# Nanobody substitutions against an HTH luxR-type domain

The target was an HTH luxR-type domain-containing protein from Bacillales.

Target sequence: MPFLYKLTELGNITFDQLPSRILTRREWEVLQLLADGHNNKSISVRLFVSESTVKNHLSSIMRKLKVNDRTAAVIKALRNNWVS

Starting nanobody, numbered sequentially along the chain: QVQLVESGGGLVRTGGSLRLSCAASGSDASILRAKWYRQAPGLQREWIATINLLGRVTYASSVEGRFTGSRENEETVYLYLNNLEPEDTAVYYCEVLSRRTLETYWGQGTQVTVSS

Co-folded model of the target and the binder:
């Protein structure tokens, strides 16, 4: 059973632990690099993967975080203090 | 579940060095982000350093390149304390954000005492 998302009194959305919605280590690395301001090419070089692989990770991140674009993914990660 | 153990503290002379270790164990022991804090008796807890998933470290200005953080692996981070001064005397704590639970955990702390 998936966990319910919580809305805090400040309007932030927090994620309960969901097995199918947990980002992988590689997805967390991509998300951290996005938050640092890297584009897909720079991420691909830093992680030694193709840009196509980065795009696939980003799509999976957006689906798991229930956001519509990379900016929203970064905002959610920063607001929840998941990246720094 | 996550259990954290800080270690590596002790008594050293002014100018000495120590390596602190923060080791996570348990089924959810995967560090997304770690922070080092210290607290001297009667003072507020002071943030010292943050180590992110990629091993990049940011520091409080108070430790001015004397301290170096690093990530050994997914479960262990270090804090190297160099050129220690008596005012560095404190209990040092790590706080870990688990990648698997997205919750933070604290260790029991490790005492650092710097003598004149």

All structures and binding changes described here are computational predictions, not experimental observations.

## 1. L to F at position 102

L to F at position 102: predicted binding deteriorated sharply against the starting design. The binder's L102, in CDR3, had packed against target W28 and W82, whereas the variant could not be placed on the target with confidence. A rigid phenyl ring may have fitted poorly beside these two tryptophans. Leucine was kept.

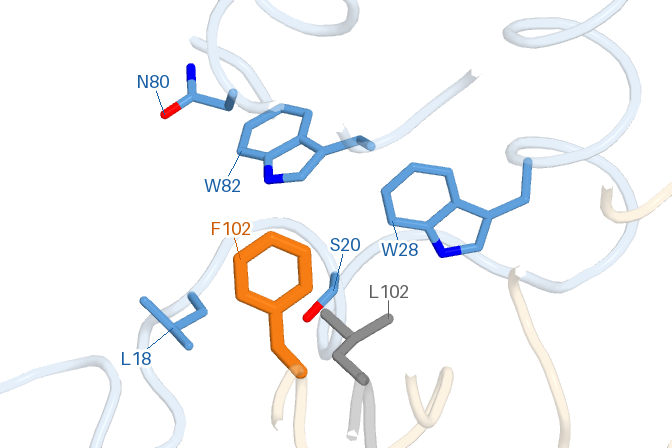
L to F at binder position 102, with the old side chain in gray, the new one in orange and target residues, including W28 and W82, in blue. These views use one predicted model apiece and draw its polar contacts as dashes; the text counts only contacts that most of the models share.

## 2. L to V at position 32

Predicted binding strength for the variant with L to V at position 32 was far lower than for the starting design. Binder L32, in CDR1, also rested against target W28 and W82, and no reliable complex emerged with valine. Valine is shorter and branches nearer the backbone, so it may have failed to reach both rings.

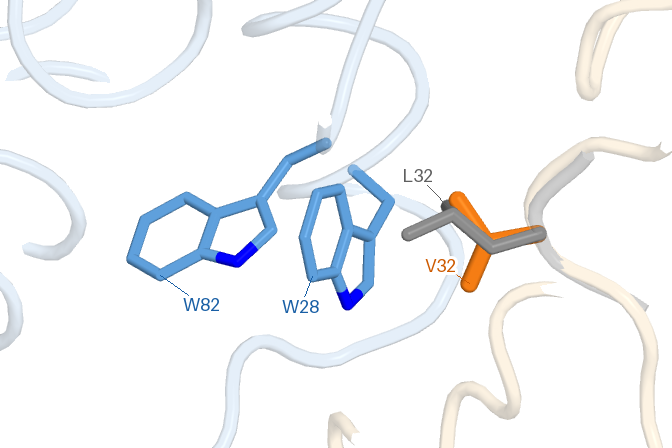
L to V at binder position 32, beside target W28 and W82.

## 3. L to A at position 53

As a result of L to A at position 53, computed affinity decreased steeply. The binder's L53, in CDR2, had lain against W28 and E29 on a target helix. The alanine variant had no well-defined binding mode, which suggested that a lone methyl group covered too little of this surface. The starting design remained the best so far.

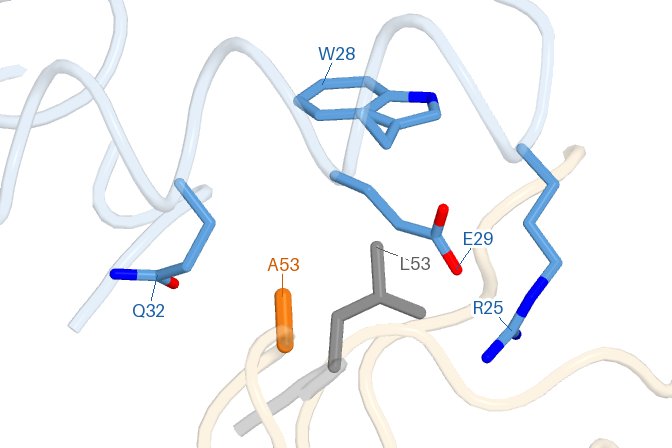
L to A at binder position 53, laid onto the earlier pose near target R25, W28, E29 and Q32.

## 4. R to L at position 33

In comparison to the starting design, the binder carrying R to L at position 33 showed a predicted gain in affinity. The CDR1 arginine had formed a hydrogen bond to the backbone of target N81. Leucine gave this up and packed against W82, V83 and S84 in the same target loop. Burying nonpolar surface was apparently worth more than the polar link, and this candidate became the best design so far.

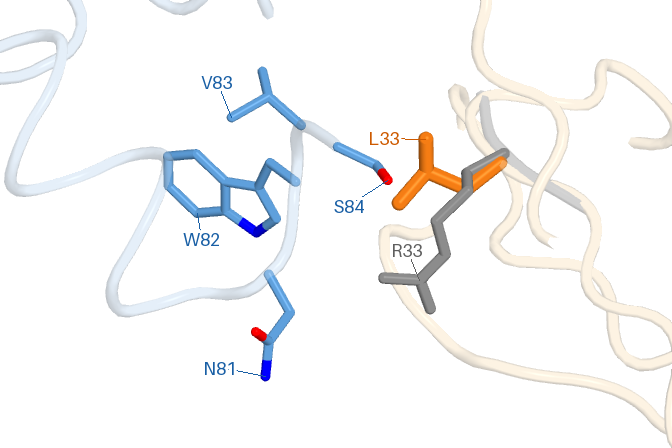
R to L at binder position 33, beside target N81, W82, V83 and S84.

## 5. R to F at position 56

R to F at position 56: modelled binding fell far below that of the best design so far. In that design, binder R56 in CDR2 made a salt bridge with target D36 and a hydrogen bond to the backbone of S84. Phenylalanine can supply neither the charge nor the hydrogen bond, a likely reason why no dependable complex was found. Arginine stayed.

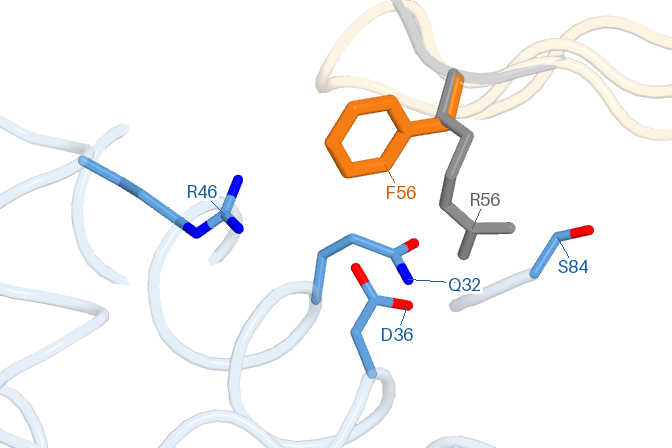
R to F at binder position 56, laid onto the earlier pose near target Q32, D36, R46 and S84.

## 6. L to T at position 33

With L to T at position 33, predicted binding strength was lower than for the best design so far. Where leucine had packed against target W82, V83 and S84, threonine only grazed W82 and S84. The hydrogen bond from binder N52 to the backbone of target S84 also disappeared. The smaller, more polar side chain seemed to hold this loop less well.

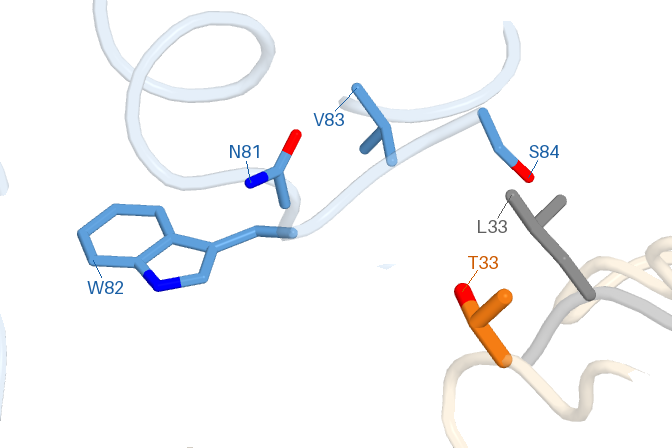
L to T at binder position 33, with target N81, W82, V83 and S84.

## 7. L to Q at position 33

As a result of L to Q at position 33, predicted affinity decreased. Glutamine formed hydrogen bonds to target S84 and to the backbone of N81, but lost leucine's packing against W82, V83 and S84. Polar groups must shed water to form such bonds, so their net benefit can be small. Leucine, which had now outperformed arginine, threonine and glutamine, was retained.

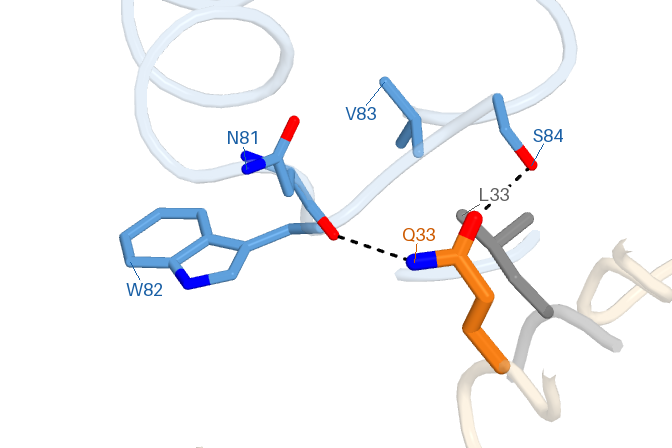
L to Q at binder position 33, with target N81, W82, V83 and S84.

## 8. L to K at position 32

In comparison to the best design so far, the binder carrying L to K at position 32 showed a large predicted loss of affinity. Leucine's contacts with target W28 and W82 gave way to an uncertain placement of the binder. Lysine can interact favorably with aromatic rings, but here it probably lacked leucine's branched shape and brought a charge that was costly to bury.

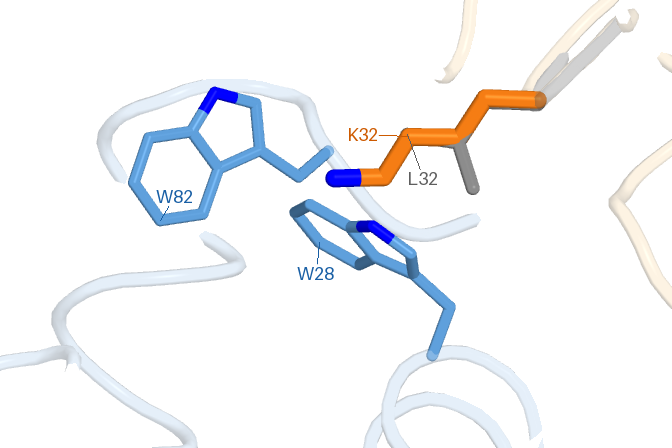
L to K at binder position 32, laid onto the earlier pose beside target W28 and W82.

## 9. T to Y at position 58

T to Y at position 58: computed binding was much weaker than for the best design so far. Binder T58, in CDR2, had made only glancing contact with target S84, yet the tyrosine variant yielded no trustworthy complex. So light a contact did not explain so large a loss, although the ring may have crowded the edge of the interface. Threonine was kept.

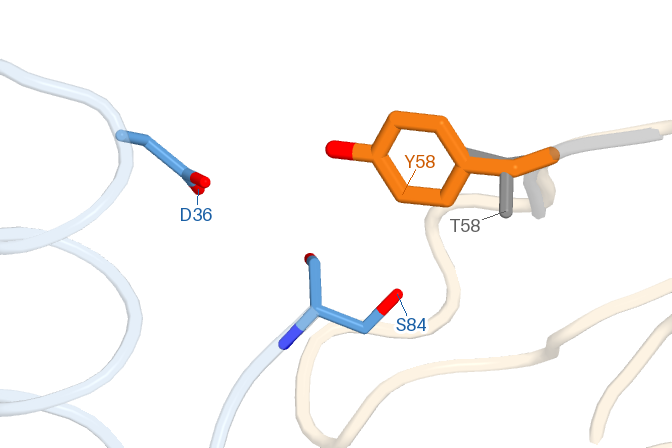
T to Y at binder position 58, laid onto the earlier pose near target D36 and S84.

## 10. L to Y at position 54

Binding strength for the variant with L to Y at position 54 was predicted to be far below that of the best design so far. Binder L54, in CDR2, had nestled against E29, Q32 and L33 of the target helix. With tyrosine, the binding mode was unresolved. The space among these helical side chains was perhaps too confined for a long aromatic group with a polar tip.

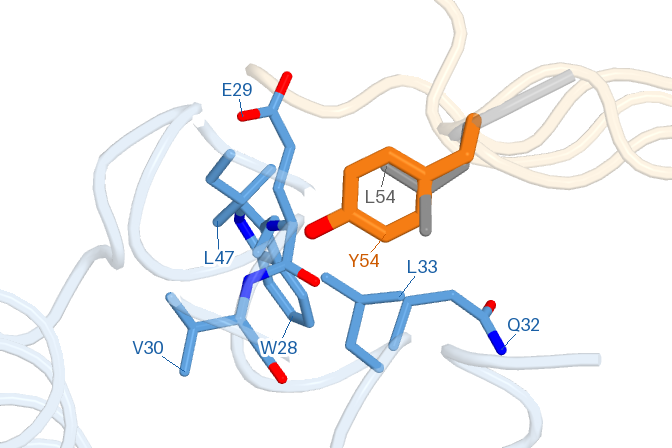
L to Y at binder position 54, laid onto the earlier pose with target residues including E29, Q32 and L33.

## 11. L to F at position 32

As a result of L to F at position 32, modelled affinity dropped sharply. No convincing arrangement replaced leucine's packing on target W28 and W82. Smaller, charged and aromatic replacements had now all fared badly, which implied that this site depended on leucine's size and shape, and that hydrophobicity alone was insufficient.

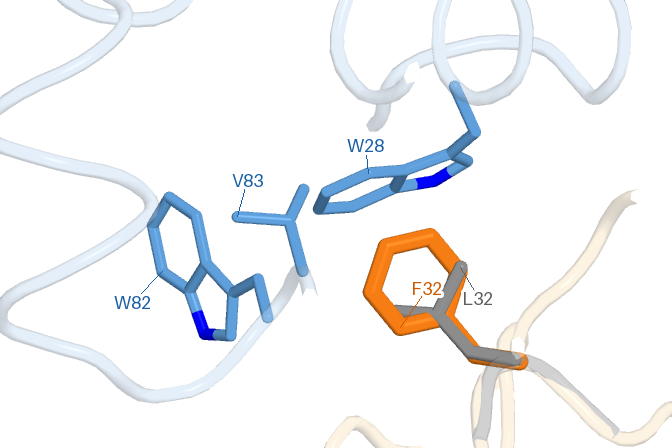
L to F at binder position 32, laid onto the earlier pose beside target W28, W82 and V83.

## 12. R to L at position 99

In comparison to the best design so far, the binder carrying R to L at position 99 showed essentially no change in predicted affinity. The CDR3 arginine had packed against target R25 and W28. Leucine kept the W28 packing and added a hydrogen bond to that residue through its own backbone, but lost the R25 contact. These changes may have offset each other, and the substitution was not adopted.

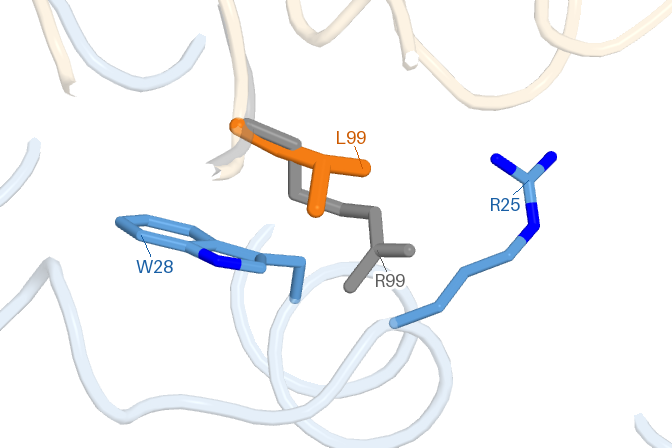
R to L at binder position 99, with the old binder laid onto the new pose beside target R25 and W28.

## 13. R to L at position 99 and L to F at position 102

R to L at position 99 with L to F at position 102: predicted binding deteriorated greatly against the best design so far. The original CDR3 pair had covered target R25, W28 and W82, while the double variant could not be positioned reliably. Leucine at 99 had been neutral alone and phenylalanine at 102 damaging in the starting design, so the phenylalanine was the likelier cause. Neither was carried forward.

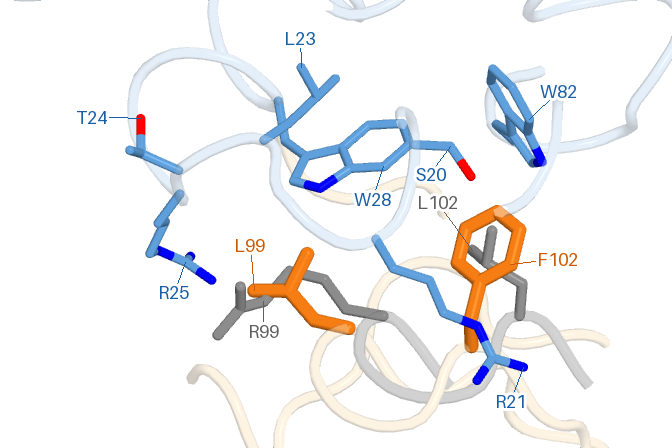
R to L at binder position 99 and L to F at position 102, with target residues including R25, W28 and W82.

## 14. R to Y at position 99

Predicted binding strength for the variant with R to Y at position 99 was higher than for the best design so far. Tyrosine packed against target R25 and W28, just as arginine had, so the contacts alone did not explain the gain. Plausibly, its ring suited both partners while removing a positive charge near R25. Leucine had also removed the charge, but without keeping that contact. This candidate became the best design so far.

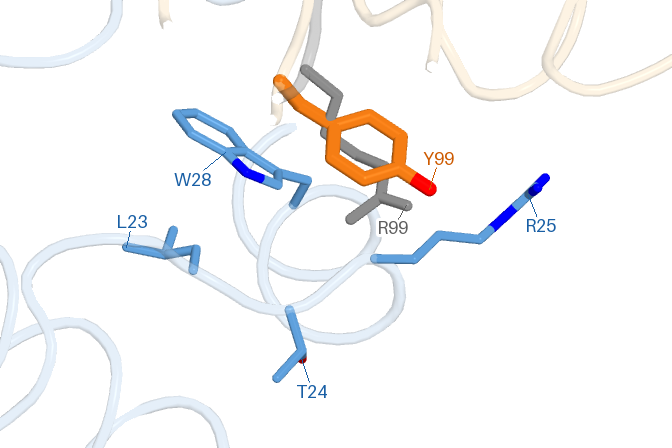
R to Y at binder position 99, near target L23, T24, R25 and W28.

## 15. L to M at position 102

After L to M at position 102, computed affinity held about level. Methionine packed against target W28 and W82 as leucine had, although binder L33 lost its packing on target S84. A flexible nonpolar chain could apparently adapt where the phenyl ring could not. With no clear gain, leucine remained.

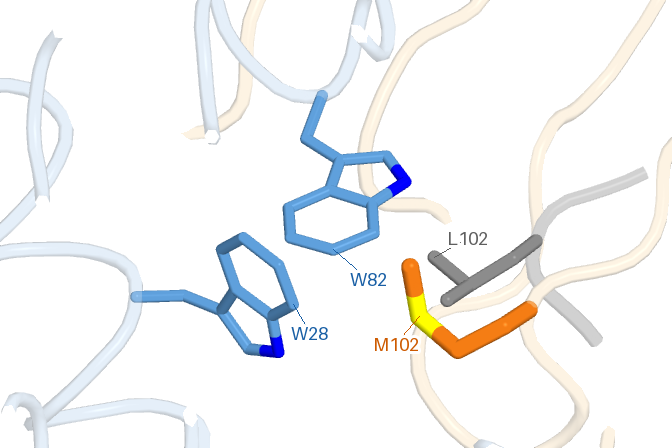
L to M at binder position 102, beside target W28 and W82.

## 16. L to I at position 53 and Y to W at position 99

In comparison to the best design so far, the binder carrying L to I at position 53 and Y to W at position 99 showed a predicted gain in affinity. Isoleucine kept the contacts with target W28 and E29 and added Q32. Tryptophan presented a broader ring to tyrosine's partners, target R25 and W28. Either might have improved the packing, but neither was tried alone, so the credit could not be divided. Both were carried forward.

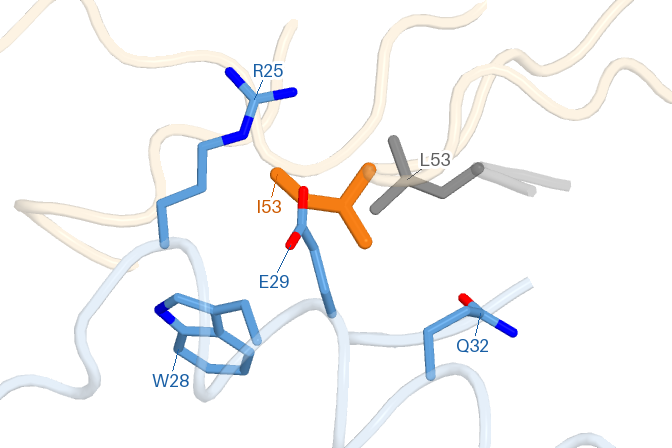
L to I at binder position 53, near target R25, W28, E29 and Q32.

## 17. I to V at position 53

I to V at position 53: predicted binding held steady against the best design so far. Valine still packed against target W28, E29 and Q32, suggesting that isoleucine's extra carbon contributed little. Together with the alanine result, this pointed to a need for a branched nonpolar side chain, with some latitude in size. Isoleucine was retained.

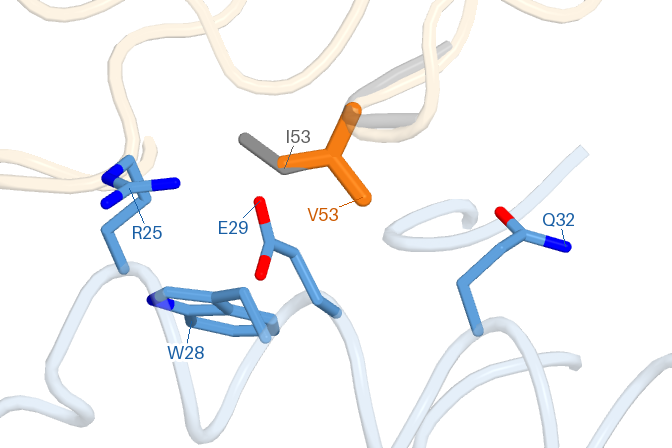
I to V at binder position 53, near target R25, W28, E29 and Q32.

## The resulting design

Candidate 16 was the best overall, with a confidently modelled interface and far stronger predicted binding than the starting design. It differed by R to L at position 33, L to I at position 53 and R to W at position 99.

Final sequence: QVQLVESGGGLVRTGGSLRLSCAASGSDASILLAKWYRQAPGLQREWIATINILGRVTYASSVEGRFTGSRENEETVYLYLNNLEPEDTAVYYCEVLSWRTLETYWGQGTQVTVSS

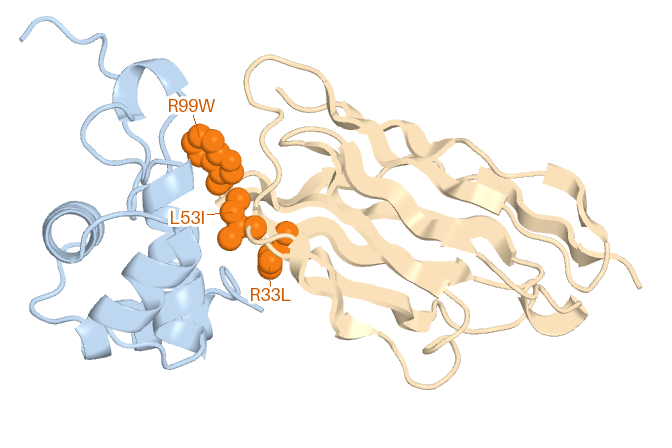
The whole final complex, with the target in pale blue, the binder in pale orange and the side chains that differ from the start as orange spheres.

## What the target wanted from a binder

The predictions favored aliphatic packing on target W28 and W82, supplied by binder L32, by leucine or methionine at 102, and by L97 against W82. They preferred leucine at binder position 33 against the target's W82 to S84 loop, and an aromatic ring at 99 against target R25 and W28. Along the target helix, they favored a branched nonpolar residue at binder position 53, leucine at 54, and arginine at 56 to pair with target D36. Binder N52 hydrogen-bonded to the backbone of target S84, and framework E74 formed a salt bridge with target R25, which also lay near the like charge of binder R71. Positions 52, 71, 74 and 97 were never varied.

The predictions disfavored the aromatic rings tried at binder positions 32, 54, 56, 58 and 102, valine or lysine at 32, alanine at 53, and polar side chains at 33. Although the site was built around two tryptophans, position 99 was the only one tested where an added ring improved predicted binding.